The target was a YbjN domain-containing protein from unclassified Quinella.

Target sequence: MEEVYDRDDNVLAVRAAVENFFDTDDVKHKPFNEHNVARATYSIGAKFGHATVIFHAYSDKLMLHVMIPLNAAKEERAKVGEFLHRANYGLKVGSFDFDYDDGEISYRITLFCGSDEFAPPTYEQIRFSVILGLMMVEKYGDALVKVMFGLVEPVDAVEAAEADD

Starting binder sequence: PSDFTPEEKKKQQAQYENFSKNMQKIADKGEFTVDELLDLIGEFSETHDVSDLDGLLDFILEQLKKKKAQ

Modelled complex:
């Protein structure tokens, strides 16, 4: 009897759920590494052309990061931070993460799963989360790029991104 | 979470700064509009990784040179 599984056992169950998603949807990917991270790169409609989804498996959660393939320069980080904070307001699932120290931007979605209290994520939970993250990056991506290169002000960029019907 | 070493991050920071300054200069002079610059970024991304900022800048400057040669 295993009263408590090692965290590695729960991590492997979360990894297996992600691997099943990759197999089911025929997703080209880099497999899980020794840090429990797998990667899949998607073509998207934003001008930067692609985004990589990071799948980070834990014993009690799955974290997805949809990575913006550009970092904000120091000079623009305050305005990028304002843009992302405004975009985040009112979001129901996930949010943009921003590292002020290196300018890295991602859209993060976290699923509680893989513990004694939560089953590993289902295929549909993973699929929906990937689609949602990619759609959010597409929605804001072009406006974000304009702010990142100092071409437009954050308030105007957010208004433009959210004016789409 | 970043995959880059501290040395790589420092080089990337300099590349982003140089790129941003050039984009702002081009837009301020009216040589390309902001939307035209974004479209050029999109064109480059069809065949290249946009994180290659030096390559992207070279592409945009070449397009500007062609425009001025008209």
């Amino acid at each position: 009897m295993e009263e408590v599984y090692d965290r590695d056992d729960n991590v492997l169950a979360v990894r297996a759920a992600v691997e099943n998603f990759f197999d089911t949807d025929d997703v080209k990917h880099k497999p899980f590494n020794e840090h429990n991270v797998a990667r899949a790169t998607y073509s998207i409609g934003a001008k930067f052309g692609h985004a990589t989804v990071i799948f980070h498996a834990y014993s009690d959660k799955l974290m997805l990061h949809v990575m913006i393939p550009l970092n904000a320069a120091k000079e623009e980080r305050a305005k990028v931070g304002e843009f992302l904070h405004r975009a985040n307001y009112g979001l129901k699932v996930g949010s943009f993460d921003f590292d002020y120290d290196d300018g890295e931007i991602s859209y993060r979605i976290t699923l509680f799963c893989g513990s004694d209290e939560f089953a590993p994520p289902t295929y549909e939970q993973i699929r929906f989360s990937v689609i949602l993250g990619l759609m959010m990056v597409e929605k804001y991506g072009d406006a974000l790029v304009k702010v990142m290169f100092g071409l437009v002000e954050p308030v105007d960029a957010v208004e433009a991104a959210e004016a789409d019907d | 979470p970043s995959d880059f070493t501290p040395e790589e991050k420092k080089k990337q920071q300099a590349q982003y700064e140089n790129f941003s300054k050039n984009m702002q200069k081009i837009a301020d002079k009216g040589e390309f509009t902001v939307d035209e610059l974004l479209d050029l970024i999109g064109e480059f991304s069809e065949t290249h990784d946009v994180s290659d900022l030096d390559g992207l800048l070279d592409f945009i400057l070449e397009q500007l040179k062609k425009k001025k040669a008209q």

All structures and binding outcomes described here were computed, and none was measured.

The first candidate carried Phe19Gln, whose predicted effect on binding was neutral. Glutamine, in the binder's first helix, lay against target Phe149 as phenylalanine had, and binder Met23 joined that contact, perhaps compensating for the lost ring. The starting binder remained the template, the best design so far and the basis for the next substitution.

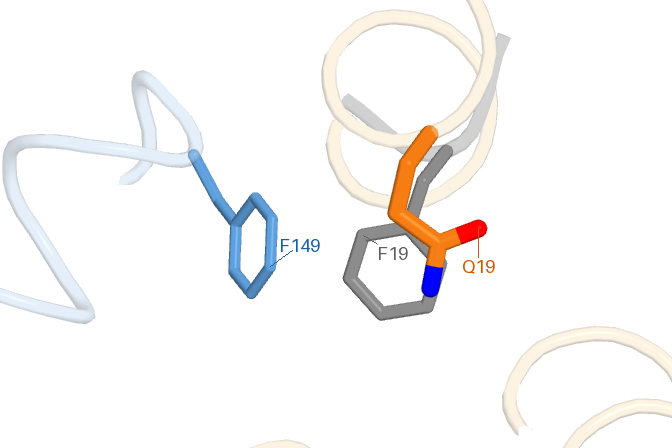
Phe19Gln beside target Phe149, with the old side chain gray, the new one orange and the target blue. Each close-up shows one of several predicted models, with close polar atoms joined by dashes; the discussion ignores those that don't recur across predictions.

Ile41Ala was expected to weaken binding greatly. Isoleucine had reached from the second helix to target Phe149, and with alanine the binder could not be placed reliably. A methyl group was probably too small to support this hydrophobic contact.

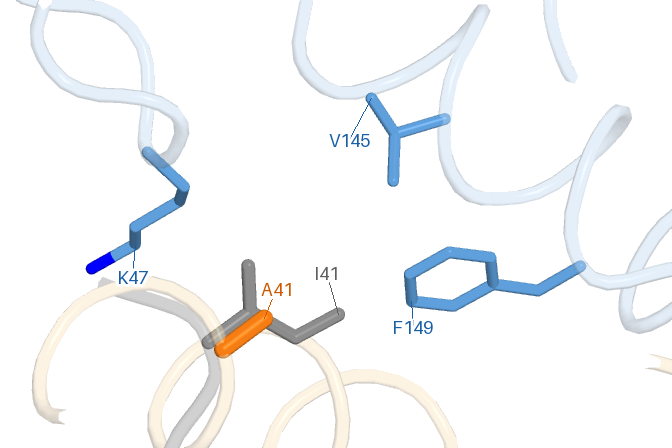
Ile41Ala with target Lys47, Val145 and Phe149.

Gln13Trp, Leu38Thr and Asp49Tyr together made a far worse predicted binder. In the template, Gln13 hydrogen-bonded to target Arg77 and the Lys74 backbone, Leu38 rested against target Lys47, Asp142 and Val145, and loop residue Asp49 grazed target His50. No dependable complex emerged, and no single substitution could be blamed.

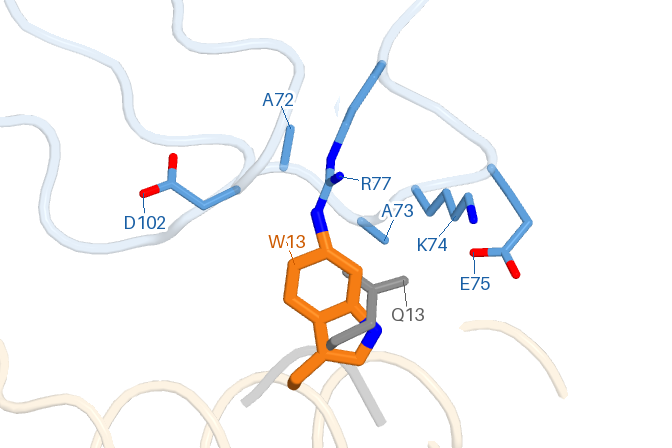
Gln13Trp with target Ala73, Lys74, Arg77 and Asp102.

When Gln13Met, Ser20Asp and Asp39Ser were made, predicted binding went down. Met13 traded glutamine's hydrogen bonds for contact with target Asp102, and Ser39 gave up the salt bridge to target Lys47. Position 20 left target Phe149 and brought a negative charge near target Glu75 and Glu76. Both repulsion and lost polar bonds may have contributed.

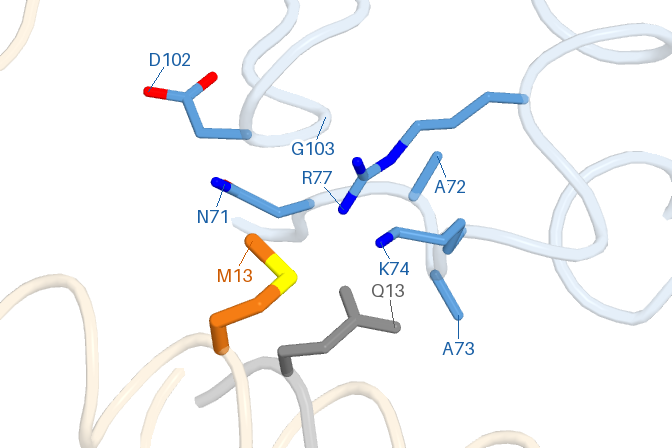
Gln13Met with target Ala73, Lys74, Arg77 and Asp102.

With Gln24Asn, modelled binding deteriorated relative to the template. Asparagine kept this first-helix position's hydrogen bond to the target's Phe149 backbone, but lost the bond to Glu76 and the contact with Gly150. One methylene shorter, it apparently could not span these partners.

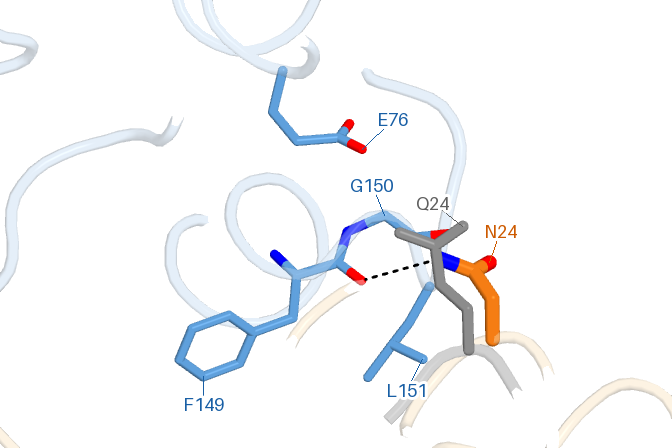
Gln24Asn with target Glu76, Phe149 and Gly150.

Against the target, the Val50Ala candidate was predicted to perform far worse than the template. Valine, in a binder loop, had nestled against target Phe48 and Leu70, whereas alanine left the binding arrangement uncertain. This suggested that the branched side chain served as a hydrophobic anchor.

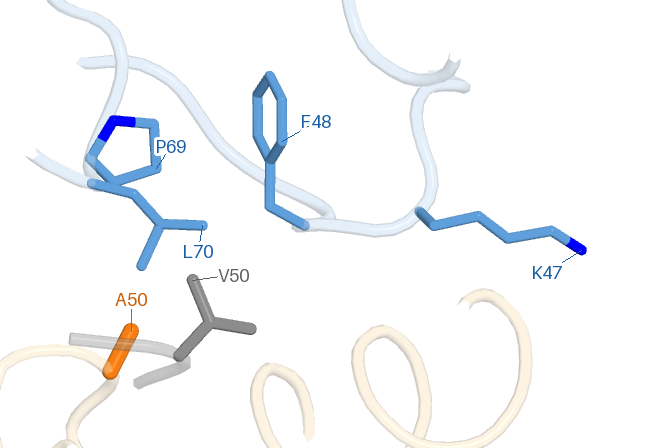
Val50Ala with target Phe48, Pro69 and Leu70.

The computed effect of Glu17Asp was favorable for binding. Glutamate in the first helix had pressed against target Glu75, putting like charges together. The shorter aspartate instead hydrogen-bonded to the backbone of target Lys74. Reduced repulsion plausibly outweighed the contacts that binder Gln13 and Tyr16 lost with target Ala73. This candidate became the template.

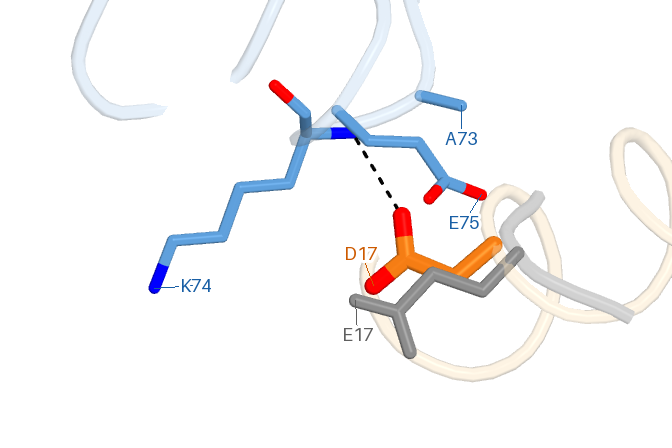
Glu17Asp with target Ala73, Lys74 and Glu75.

Leu53Val was expected to leave binding about as it was. Both side chains, in the third helix, only brushed target Leu70, so the smaller one had little direct contact to lose. The template kept leucine.

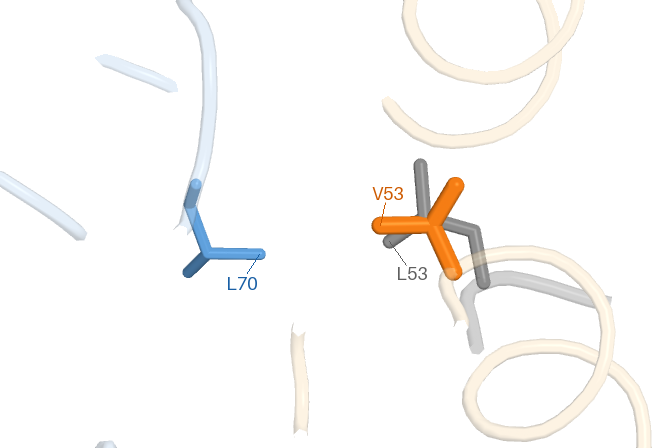
Leu53Val with target Leu70.

Ser45Leu gave a worse predicted binder. Serine in the second helix had touched target Phe48 and hydrogen-bonded to the Lys47 backbone. Leucine added contact with target Leu70 but lost that bond, while binder Val50 came away from target Phe48. The extra bulk seemed a poor exchange for a well-placed hydroxyl.

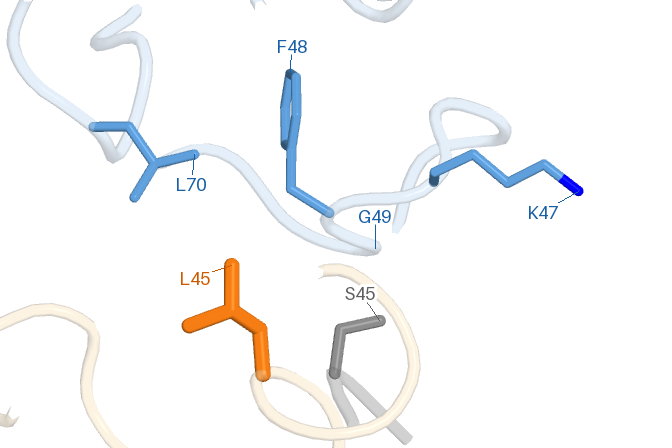
Ser45Leu with target Lys47, Phe48 and Leu70.

When Leu53Ile was made, predicted binding went up. Isoleucine kept the glancing contact with target Leu70 and added another with Phe149, although binder Tyr16 lost its hydrogen bond to the backbone of target Asn71. These contacts did not clearly explain the gain. Ile53 joined Asp17 in the template.

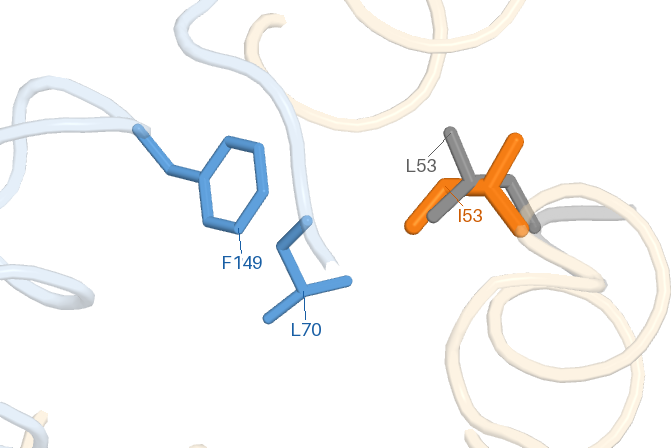
Leu53Ile with target Leu70 and Phe149.

With Asp3Val, Phe19Arg and Gly42Asp, modelled binding deteriorated sharply. Binder Asp3 and Gly42 had skimmed target Arg39 and Lys47, respectively, while Phe19 leaned on target Phe149. New charges near a hydrophobic surface may have been costly, but there was no reliable structure to show this.

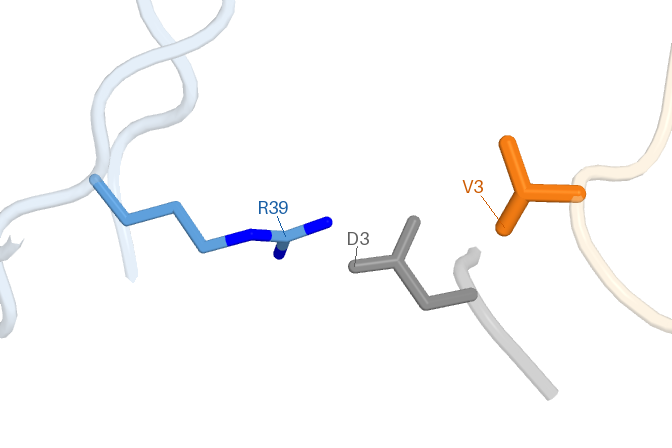
Asp3Val near target Arg39, with the candidate laid onto the template's pose.

The Phe19Tyr candidate was predicted to perform worse than the template. With its added hydroxyl, the ring scarcely reached target Phe149, and binder Tyr16 and Ser20 also lost their hold on that residue. New contacts from binder Ser20, Met23 and Ala27 apparently did not make up for this rearrangement.

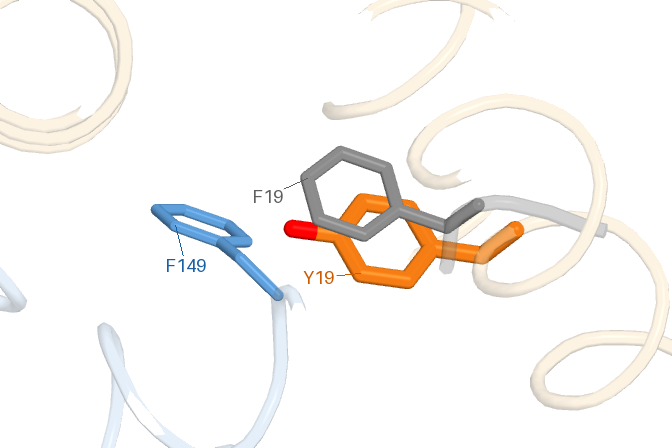
Phe19Tyr with target Phe149.

The combined effect of Asp3Leu, Tyr16Phe and Leu38Phe was strongly unfavorable for predicted binding. Leu3 reached target Thr52, Met67 and Glu104, Phe16 exchanged target Asn71 for Ala73, and Phe38 kept leucine's partners. However, the binder shifted, and its Asp17 and Ser20 lost their hydrogen bonds to the target backbone. That shift may have mattered more than the local gains.

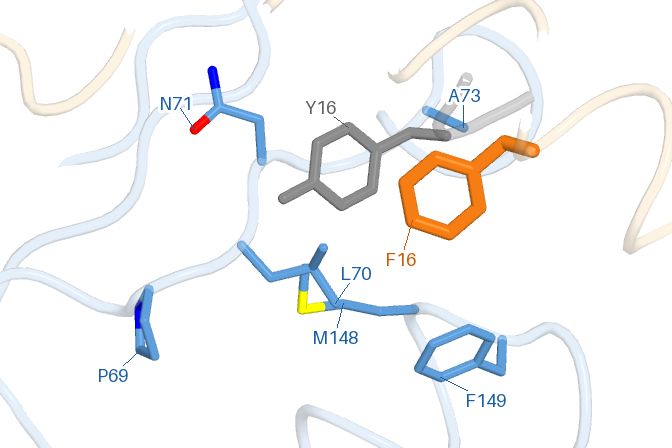
Tyr16Phe with target Leu70, Asn71, Ala73 and Phe149.

Tyr16Ala, Gln24Asn and Ser45Ala were expected to weaken binding greatly. Ala16 retained target Asn71 but lost the ring's contacts with Leu70 and Phe149, and binder positions 24 and 45 lost their hydrogen bonds. Gln24Asn had been unfavorable alone, and trimming the other two side chains probably added to the cost.

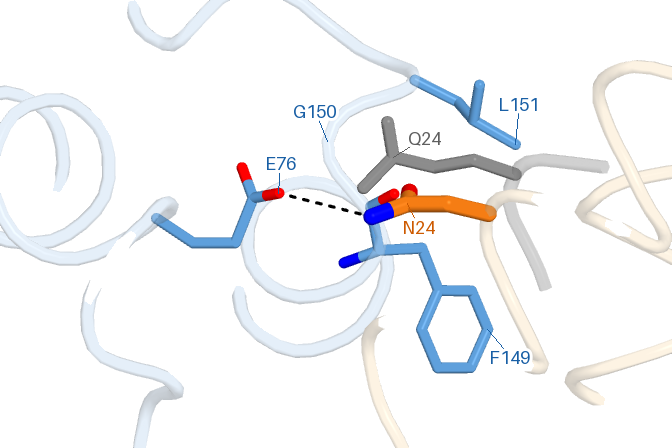
Gln24Asn with target Glu76, Phe149 and Gly150.

Tyr16Gln, Leu38Met and Ile41Met made a worse predicted binder. Gln16 lost target Leu70 and Phe149, while Met38 kept leucine's partners. Met41 settled against target Lys47, Phe48, Val145 and Phe149, where isoleucine in this template made only marginal contacts. Losing the aromatic ring may have outweighed that gain, though the effects were not separated.

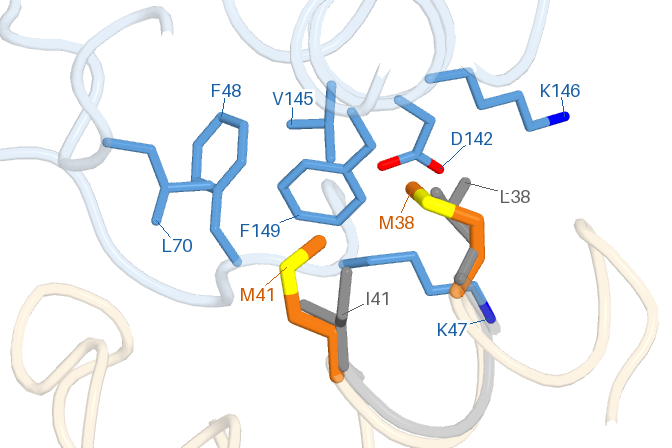
Leu38Met and Ile41Met with target Lys47, Phe48, Val145 and Phe149.

When Phe4Leu, Met23Leu and Ile41Met were made, predicted binding went up. Loop position 4 had no lasting target contact before or after, and Leu23 rested on target Leu151 as methionine had. Met41 replaced isoleucine's light touches with packing against target Lys47, Phe48, Leu70 and Val145, and binder Gln12 gained a hydrogen bond to target Asn71. Methionine's flexible reach offered a plausible explanation, but it was never tested alone. All three substitutions entered the template.

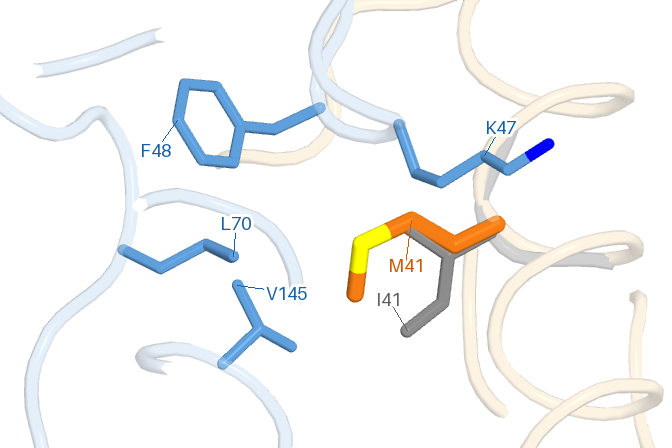
Ile41Met with target Lys47, Phe48, Leu70 and Val145.

With Leu38Trp, modelled binding fell far below that of the template. Tryptophan kept leucine's contacts with target Lys47 and Lys146, reached Val145 and hydrogen-bonded to Asp142. Yet binder Asp35 lost its salt bridge to target Lys146, and Met41 parted from target Lys47 and Phe48. The large ring seemed to gain contacts at the expense of its second-helix neighbors.

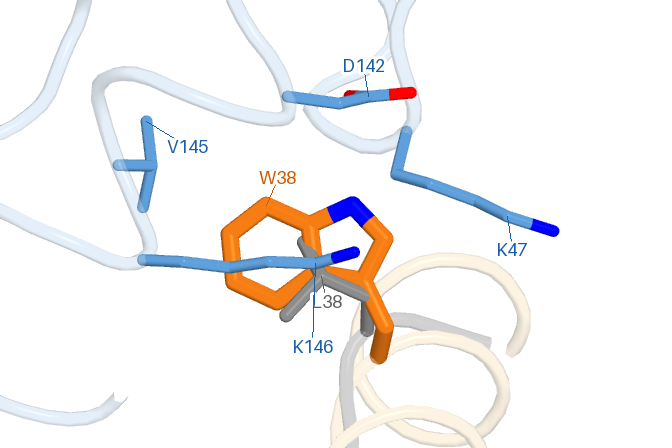
Leu38Trp with target Lys47, Asp142, Val145 and Lys146.

The candidate with Gln13Arg, Tyr16Ala and Asp54Glu was predicted to perform far worse than the template. Position 13 moved from target Lys74 to Asp102, and Ala16 touched only target Ala73 in place of Leu70, Asn71 and Phe149. Neither acid at binder position 54 engaged the target steadily. The missing tyrosine was again a likely contributor.

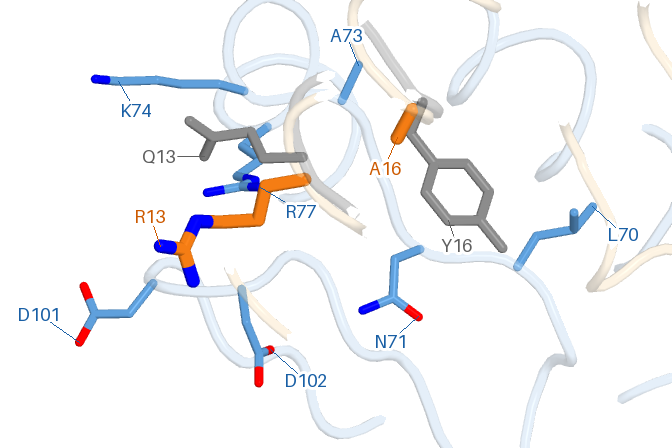
Tyr16Ala and Gln13Arg with target Leu70, Asn71, Ala73, Lys74 and Asp102.

The computed effect of Asp17Met was neutral for binding. Methionine gave up the hydrogen bond to the backbone of target Lys74, which binder Gln13 took over, and lay against target Glu75. Since an uncharged residue did about as well as aspartate, the earlier gain here may have come mainly from removing glutamate's repulsion. The template kept Asp17.

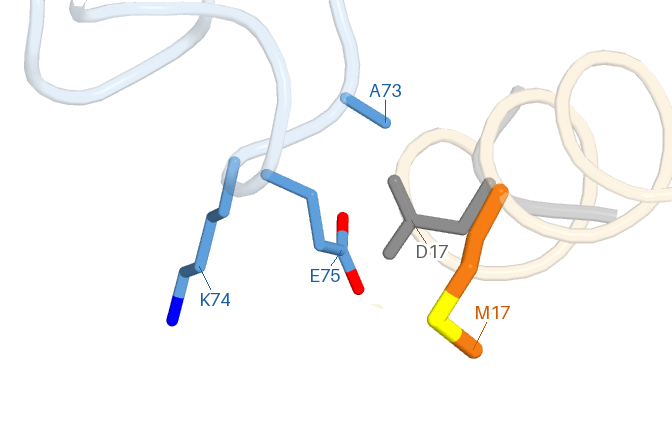
Asp17Met with target Ala73, Lys74 and Glu75.

The best design overall carried Phe4Leu, Glu17Asp, Met23Leu, Ile41Met and Leu53Ile. It was predicted to bind far better than the starting binder, with a confidently modelled interface.

Final binder sequence: PSDLTPEEKKKQQAQYDNFSKNLQKIADKGEFTVDELLDLMGEFSETHDVSDIDGLLDFILEQLKKKKAQ

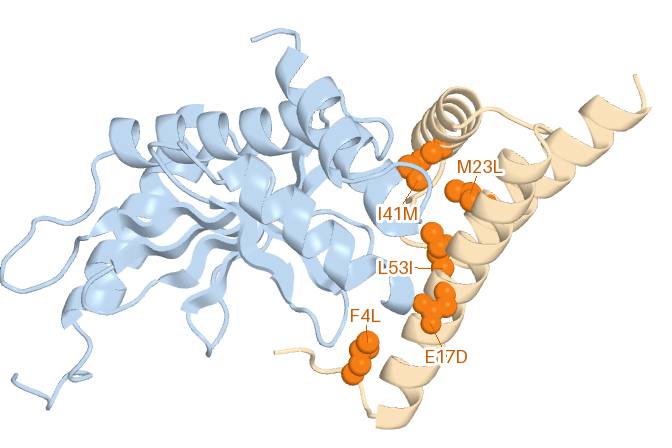
The final complex, with the target pale blue, the binder pale orange and side chains that differ from the start as orange spheres.

The predictions favored hydrophobic cover over target Phe48, Leu70, Val145, Phe149 and Leu151. On the binder, that meant tyrosine at 16, valine at 50 and a substantial nonpolar side chain such as methionine at 41, supported by Leu23 and Ile53. The evidence for Tyr16, Leu23 and Met41 came only from combined substitutions. Position 19 accepted phenylalanine or glutamine, while position 38 did best with leucine.

Around this patch, the predictions favored polar side chains of suitable length. Binder Ser20, Gln24 and Ser45 hydrogen-bonded to the target backbone, with Gln24 also reaching target Glu76, and binder Asp35 and Asp39 paired with target Lys146 and Lys47. Position 17 suited aspartate or methionine. The features to avoid were negative charge pressed against target Glu75 and Glu76, alanine at binder positions 41 or 50, and bulk that unsettled neighboring contacts, as with Tyr19, Trp38 and Leu45.